Nanobody variants against the UPF0250 protein EYN54_08210

Target, UPF0250 protein EYN54_08210 from Methylococcales: MTEHTSLLDFPCSFALKVVGHSSPTLKDTVLTIIQNHVAEIDKSTVKSRPSKNGKYTALTVTIVATSQVQLDAIYHDLTDCDAIVMAL

Starting nanobody (VHH): QVQLQESGGGLVQPGGSLRLSCAASGSLSSMNQVGWYRQDPGKGRELVALINSYGIRKYAGSVKGRFTISRDNAKNTVYLEMSSLKPEDTAVYYCNAKRYDSDYDVSEFWGQGTQVTVSS

Co-folded model of the target and the binder:
Amino acid sequence: MTEHTSLLDFPCSFALKVVGHSSPTLKDTVLTIIQNHVAEIDKSTVKSRPSKNGKYTALTVTIVATSQVQLDAIYHDLTDCDAIVMAL
Amino acid sequence: QVQLQESGGGLVQPGGSLRLSCAASGSLSSMNQVGWYRQDPGKGRELVALINSYGIRKYAGSVKGRFTISRDNAKNTVYLEMSSLKPEDTAVYYCNAKRYDSDYDVSEFWGQGTQVTVSS
Repeated sequence: MTEHTSLLDFPCSFALKVVGHSSPTLKDTVLTIIQNHVAEIDKSTVKSRPSKNGKYTALTVTIVATSQVQLDAIYHDLTDCDAIVMAL
Repeated sequence: QVQLQESGGGLVQPGGSLRLSCAASGSLSSMNQVGWYRQDPGKGRELVALINSYGIRKYAGSVKGRFTISRDNAKNTVYLEMSSLKPEDTAVYYCNAKRYDSDYDVSEFWGQGTQVTVSS
């Protein structure tokens, strides 16, 4: 449902939040997926926070989004990934 | 607390079709992800299909092209349309819903399950 999604003024800074199963490879997996769709990611700005019980890890990856088509493609690929529980 | 109740299971012949429904007692629109899992006796639950709050769908490879997941937030219901059913689709099917909590945790809710049997 996109009723609450306003038209973004592209290009814009967009914070992707991704929750996955905690693992040593989760961050690299998520970044690889996002990098297929964006020119570059400043990896020093990636935020990572484990859940209280350590089962999940939330990553925030800030990108310059250039179109709604780009964002939709990223969310599709994140959703298809088994290591990822949900993309927010 | 959200309660999930499945219906629509039953006995069907190979090649047949079934529609599973999952009614939620709470707001389904608050869930970040809903889906269907299935389980054979003595085995773990495996993902069949999910749909997230953006409407993006994911399917297990074994059901792709034969099953379709949908959700109707107004009716608080998730559906699984199953076609071209095979004996290997025989399982208990469980509805599942997940919500991201502010504490960086995931709340997970399960239904009681509905039996699907594909046999002559």

The site spans a target helix bearing Y75, H76 and T79, and strands bearing K17, V19, R49, M86 and L88. The binder's CDR2 meets the helix, CDR1 rests on M86 and L88, and CDR3 crosses the strands to the target's loop at S51. Numbering is sequential along each chain, without an antibody scheme.

All structures and outcomes here are model predictions, not experimental results. Each variant is built on and compared with the template, the best design so far. Substitutions are always in the binder, and the residues they contact are the target's.

1. D105N+V106Y changes CDR3, where D105 hydrogen-bonds to target S51 and V106 packs on Y56 and M86. If these substitutions are made, binding is likely to be poorer, so the template stays. N105 trades the hydrogen bond for contact with K52, Y106 adds V85, and the pose shifts. The lost bond or the bulkier ring could be responsible.

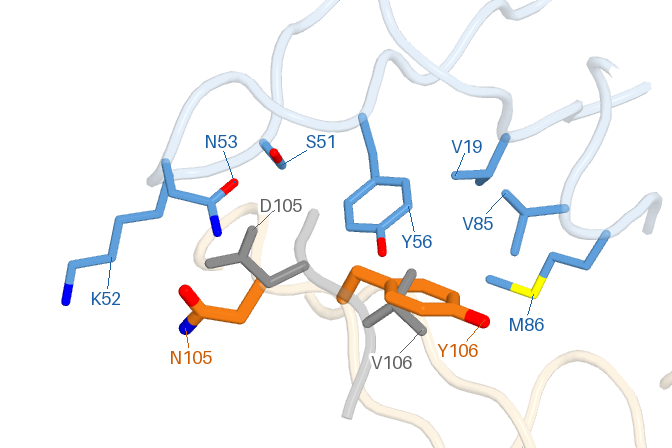
D105N+V106Y near target S51, K52, Y56, V85 and M86, with old side chains gray, new ones orange and target residues blue. In every panel, a dashed line is a polar contact in that particular model; the text counts only contacts that most of the models share.

2. N52R+V106A replaces a CDR2 asparagine hydrogen-bonded to target T79 and the valine against Y56 and M86. If the binder takes on this pair, its engagement will likely be severely impaired, and the template stands. No reliable pose emerges. Arginine may be too long for the space beside the helix, and alanine offers less nonpolar surface.

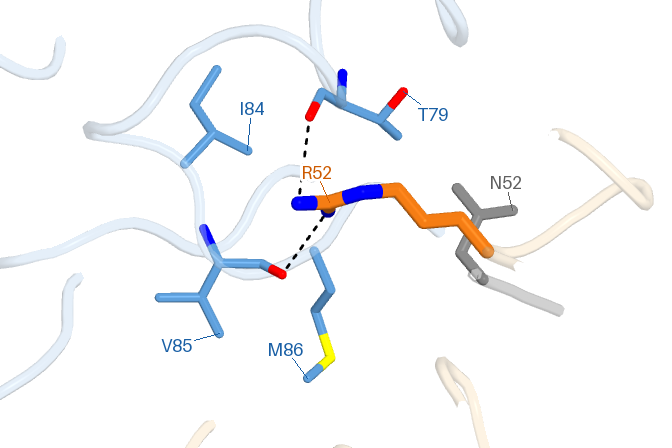
N52R near target T79, I84, V85 and M86.

3. N32D+I56V alters N32 in CDR1, which touches target M86 and L88, and I56 in CDR2, which lies along Y75, H76 and T79. Predicted affinity increases, and this variant becomes the template. D32 keeps only L88, while V56 keeps all three helix contacts. Binder Q33 now reaches M86, and binder Y54 gains a hydrogen bond to Q68 and packing on L71. The benefit may come from these neighbors settling, though neither substitution can be credited alone.

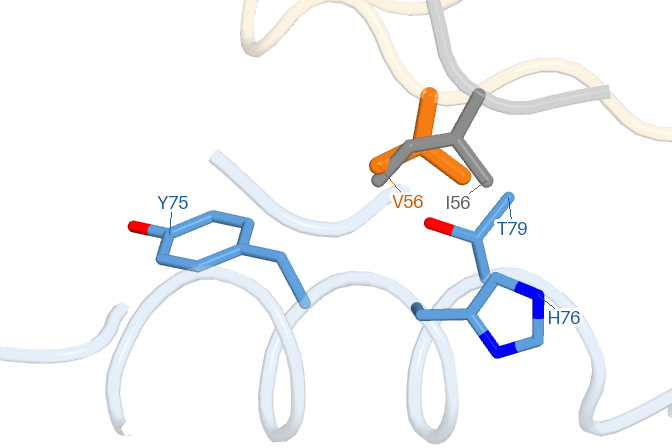
I56V beside target Y75, H76 and T79.

4. Y54M+Y104W replaces two tyrosines. Y54 in CDR2 hydrogen-bonds to target Q68 and D72 and packs on L71, D72 and Y75; Y104 in CDR3 lies against R49 and hydrogen-bonds to it. With these changes, binding is likely to be much poorer, and neither is kept. M54 retains only Y75, while W104 touches R49 and S51 without the hydrogen bond. Binder N52 and V56 also let go of T79. Losing both hydroxyls plausibly loosens both ends of the interface.

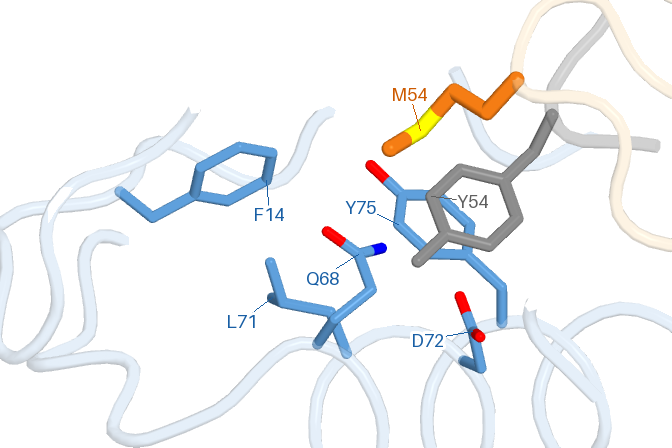
Y54M among target Q68, L71, D72 and Y75.

5. Y54L+R99W changes the same CDR2 tyrosine along with R99 in CDR3, which only grazes target M86. Engagement will likely be greatly impaired, so the template is unchanged. W99 remains marginal, while L54, like methionine, holds only Y75, and the same T79 contacts disappear. The repetition suggests that a nonpolar chain cannot replace this tyrosine's ring and hydroxyl.

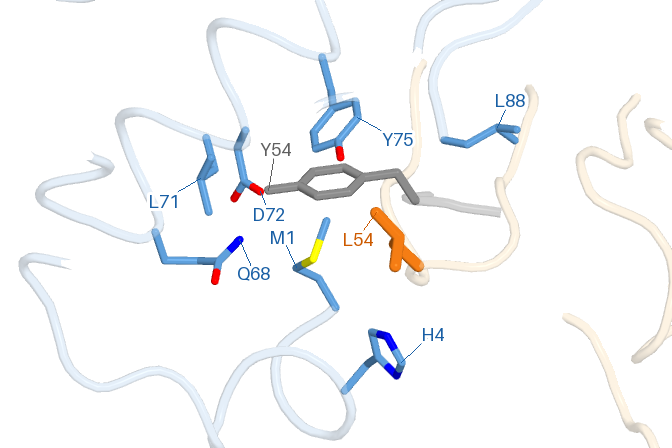
Y54L among target Q68, L71, D72 and Y75.

6. D32T+Y100F alters D32, against target L88, and Y100 in CDR3, which covers V19, A58, M86 and L88. Predicted affinity decreases relative to the template, and the pair is dropped. T32 adds M86 as binder Q33 loses it, and F100 no longer reaches target A58. These small rearrangements do not clearly explain the decline.

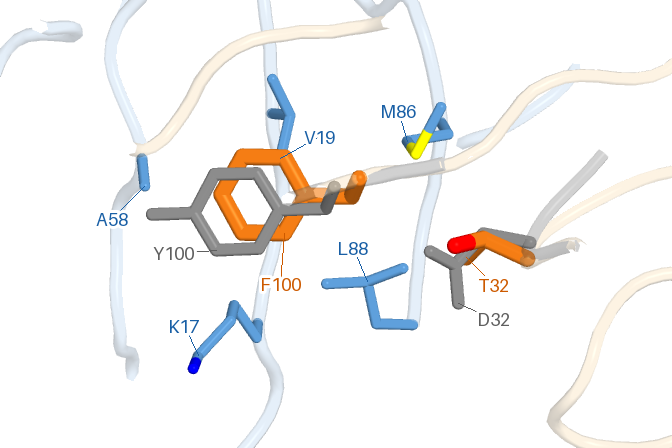
D32T+Y100F over target K17, V19, A58, M86 and L88.

7. D32Y+L50V changes the aspartate on target L88 and a CDR2 leucine that just brushes T79. If both are made, binding is likely to be far poorer, and the template holds. The variant has no dependable pose. A tyrosine might crowd the strand edge, or the branched valine might disturb the base of CDR2.

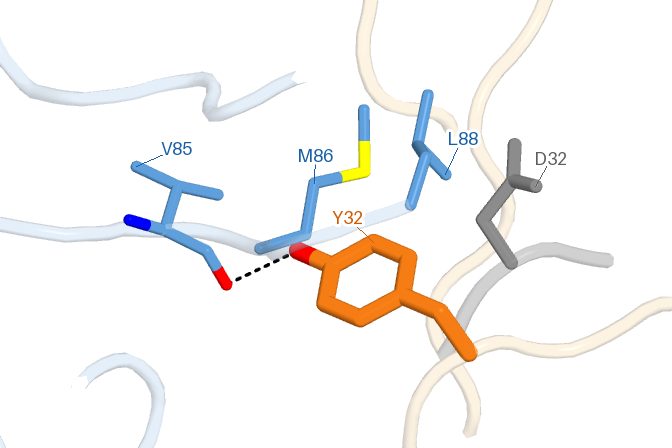
D32Y near target V85, M86 and L88.

8. Q33E+Y100L replaces Q33 in CDR1, which hydrogen-bonds to the target's V85 backbone and packs on M86, and the tyrosine over V19, A58, M86 and L88. Engagement will likely be impaired, so the template remains. E33 keeps M86 but loses the bond, and L100 touches K17, V19 and L88. The pose shifts, moving binder Y54 from Q68 and L71 toward F14 and L88. Glutamate cannot donate a hydrogen bond as glutamine does, which may matter in this arrangement.

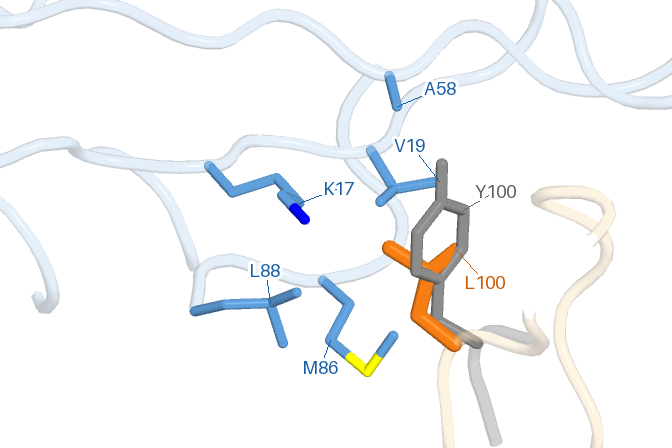
Y100L over target K17, V19, A58, M86 and L88.

9. K58G+Y104S changes K58 in CDR2, which packs on target T79 and forms a salt bridge with D82, and the tyrosine on R49. Predicted affinity falls sharply, and the variant is set aside. G58 hardly meets the helix, S104 touches only S51, and the binder shifts, breaking hydrogen bonds to T79 and Q68. Removing a charge pair and an aromatic contact together probably costs two anchors.

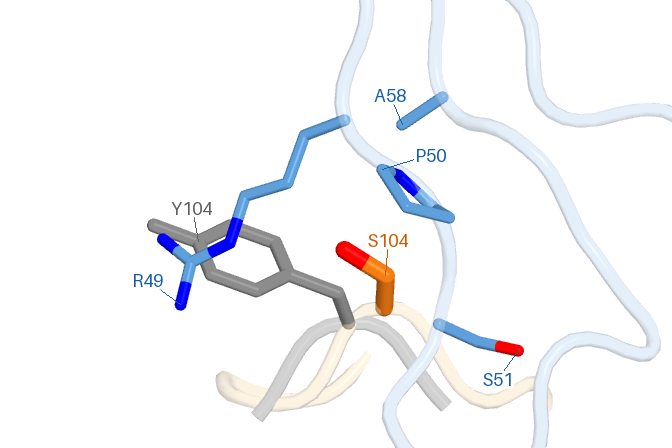
Y104S near target R49, P50, S51 and A58.

10. L50T+Y54L alters the leucine at the edge of target T79 and the tyrosine against Q68, L71, D72 and Y75. Binding is likely to be much poorer, leaving the template in place. No pose is predicted with confidence. This fits the earlier losses with Y54 replaced, although a polar residue at binder position 50 may contribute.

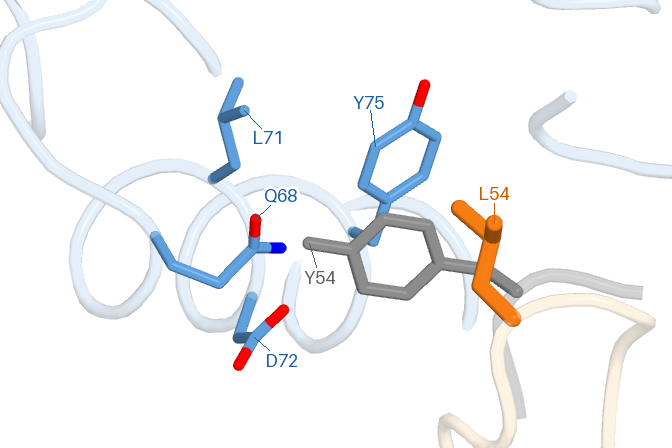
Y54L near target Q68, L71, D72 and Y75.

11. Y54N+D105V changes that tyrosine again, together with D105, now only loosely near target S51, N53 and Y56. Engagement will likely be severely impaired, and neither substitution is retained. Again the pose is uncertain. Asparagine can hydrogen-bond but presumably lacks tyrosine's reach and packing surface, while valine puts a nonpolar group beside a polar loop.

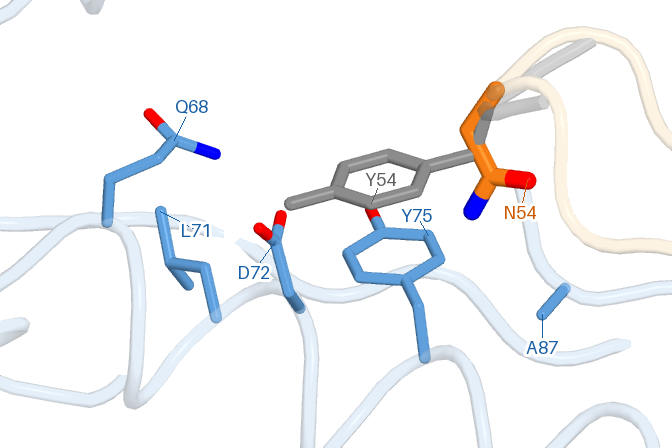
Y54N, laid onto the template's pose, near target Q68, L71, D72 and Y75.

12. V56T+D103M replaces the valine on target Y75, H76 and T79 and a CDR3 aspartate that skims S51 and K52. Predicted affinity decreases, so the template stays. T56 loses H76, and M103 makes only glancing contact with K52. Threonine is about the size of valine, so its polarity may suit this surface poorly; losing the acid near K52 could also count.

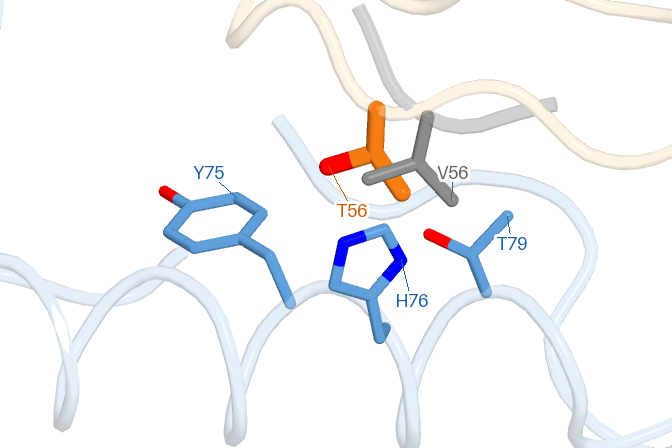
V56T beside target Y75, H76 and T79.

13. V56M+D103E revisits the same two residues, one on the target helix and one at the fringe of S51 and K52. If this pair is made, binding is likely to be better, and it enters the template. M56 keeps Y75, H76 and T79 and extends to D72, while E103 stays peripheral. A longer nonpolar chain covering more of the helix is the likelier explanation, though the two effects are not separated.

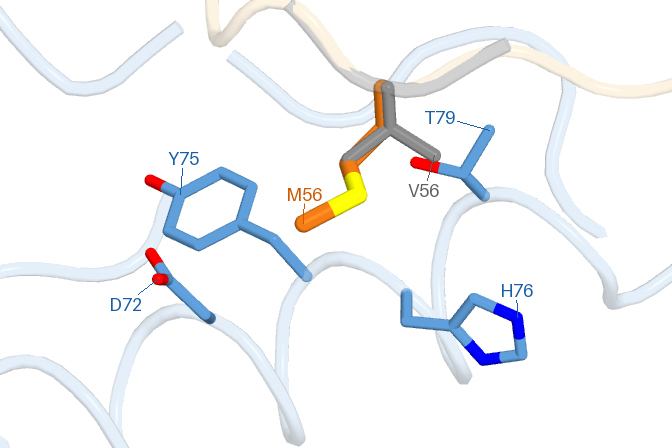
V56M along target D72, Y75, H76 and T79.

14. G55L+Y100L changes a CDR2 glycine that scarcely touches target M1 and the tyrosine over V19, A58 and L88. Engagement will likely be enhanced, and both substitutions are carried forward. L55 packs on L7 and hydrogen-bonds to Q68 through its backbone, while L100 keeps only V19.

The pose shifts substantially in its contacts. Binder M56 now sits among target F14, L16, L71 and Y75, and binder Y54 lies on L8, F14 and L88. Binder Q33 hydrogen-bonds to Y75, and binder L50 packs on Y75 and T79. Burying this nonpolar surface may outweigh the earlier hydrogen bonds lost from binder Q33, N52 and Y54. Y100L also appears in variant 8, so its value may depend on its partners.

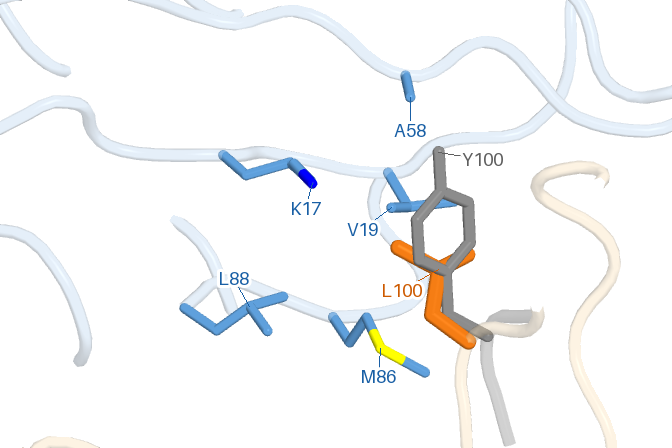
Y100L over target K17, V19, A58, M86 and L88.

15. Q33E+S102R alters Q33, now hydrogen-bonded to target Y75 and packed on M86, and a CDR3 serine on the margin of R49. Predicted affinity roughly matches the template's, and the template is kept. E33 preserves both contacts, and R102 finds no lasting partner. Glutamate can accept a hydrogen bond from the Y75 hydroxyl, which may explain why it is tolerated in this pose.

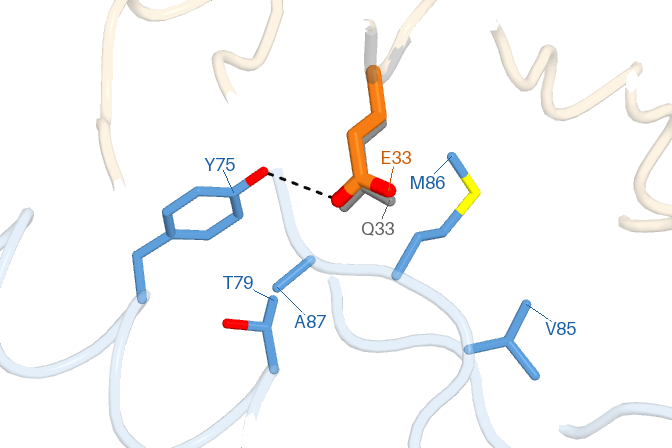
Q33E near target Y75, T79, V85 and M86.

16. L55G+E103D restores two starting residues, replacing the leucine at target L7 and Q68 and the glutamate that packs on K52 and shares a backbone hydrogen bond with it. Binding is likely to be poorer, so L55 and E103 stay. D103 keeps both K52 interactions, but G55 merely brushes T2. The pose shifts, and the older hydrogen bonds to V85, T79 and Q68 return as binder Q33 and L50 leave Y75. This points to L55 as a support for the newer arrangement.

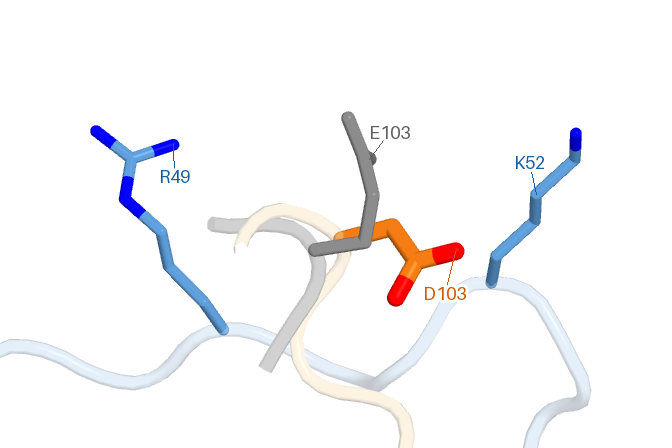
E103D near target R49 and K52.

17. Q33V+M56Q replaces the glutamine bonded to target Y75 and the methionine among F14, L16, L71 and Y75. Engagement will likely be greatly impaired, and the template stands. V33 keeps only M86, and Q56 leaves the nonpolar cluster to hydrogen-bond with T79. In the shifted pose, binder L50 and N52 also lose Y75. As with threonine, polarity at binder position 56 seems unfavorable, here compounded by the lost Y75 bond.

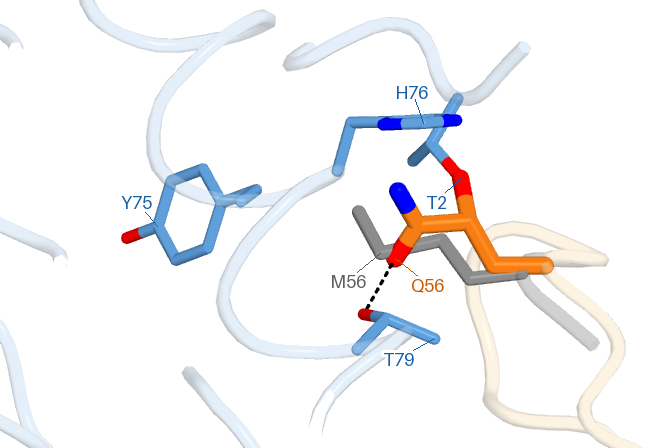
M56Q near target Y75, H76 and T79, with the template laid onto the variant's pose.

18. D32F+E103Q changes the aspartate against target L88 and the glutamate against K52. Predicted affinity decreases, and the pair is not adopted. Both new residues keep their predecessors' contacts, although binder K58 loses its hydrogen bond to the T79 backbone. The contacts explain little, but removing two negative charges may weaken attraction to nearby basic residues such as target K52.

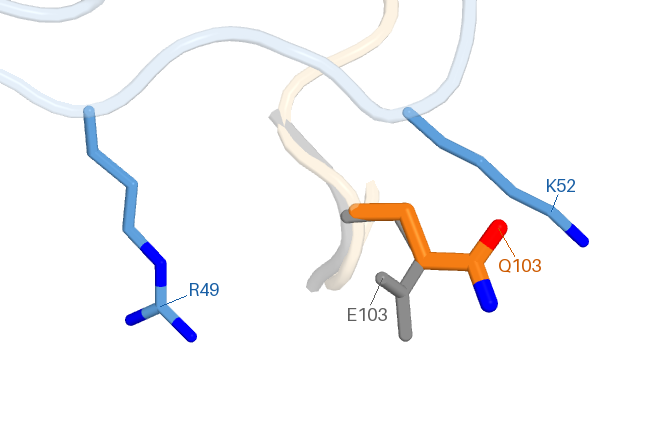
E103Q near target R49 and K52.

19. K58T+Y104W replaces K58, which packs on target Y75 and H76, hydrogen-bonds to the T79 backbone and pairs with D80, and Y104, which lies against K17, R49, S51 and A58. Binding is likely to be much poorer, so the template is retained. T58 touches only H76, W104 loses K17, and binder Q33, L50 and N52 all lose Y75. Threonine lacks lysine's length and charge, a plausible cause, though W104 also appears in the large loss of variant 4.

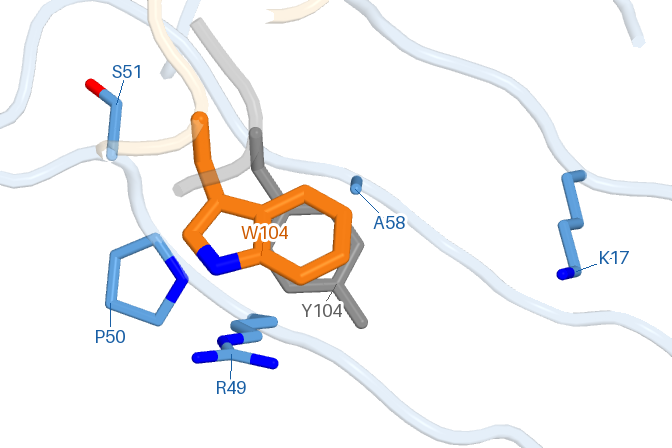
Y104W among target K17, R49, S51 and A58.

The best design overall is variant 14, which carries N32D+G55L+I56M+Y100L+D103E relative to the start. It is predicted to bind far better than the starting nanobody, and its modelled interface is confident.

Final sequence: QVQLQESGGGLVQPGGSLRLSCAASGSLSSMDQVGWYRQDPGKGRELVALINSYLMRKYAGSVKGRFTISRDNAKNTVYLEMSSLKPEDTAVYYCNAKRLDSEYDVSEFWGQGTQVTVSS

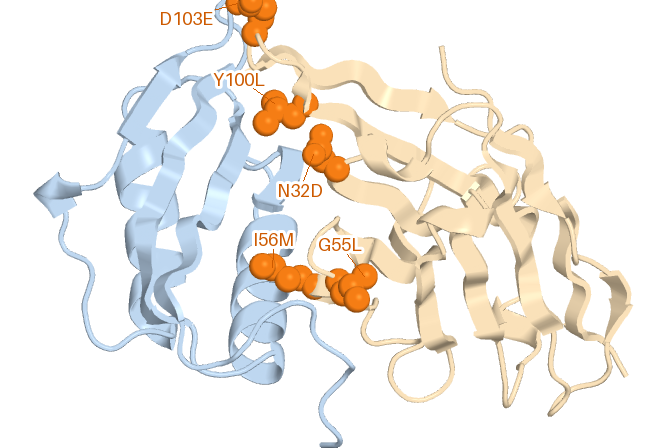
The whole final complex, with the target pale blue, the binder pale orange and side chains that differ from the start as orange spheres.

The predictions favor a binder whose CDR2 covers the target's nonpolar patch at L7, L8, F14, L16 and L71 and surrounds Y75. That means tyrosine at binder position 54, leucine at 55 and a long nonpolar chain such as methionine at 56. Binder L50 and N52 pack on Y75, and glutamine or glutamate at 33 hydrogen-bonds to it. Lysine at 58 supplies the reach and charge to meet the target's acidic D80.

On the strands, the favored binder has aspartate at 32 against target L88, leucine at 100 on V19, tyrosine at 104 against K17 and R49, and valine at 106 on Y56, V85 and M86. Acidic residues at binder positions 103 and 105 face the target's polar S51 to N53 loop.

The predictions argue most strongly against replacing binder Y54, K58 or Y104. They also disfavor polar residues at 56, aromatic residues at 32, and shortening L50 or L55. Because every variant pairs two substitutions, these preferences are inferences, firmest where several variants agree.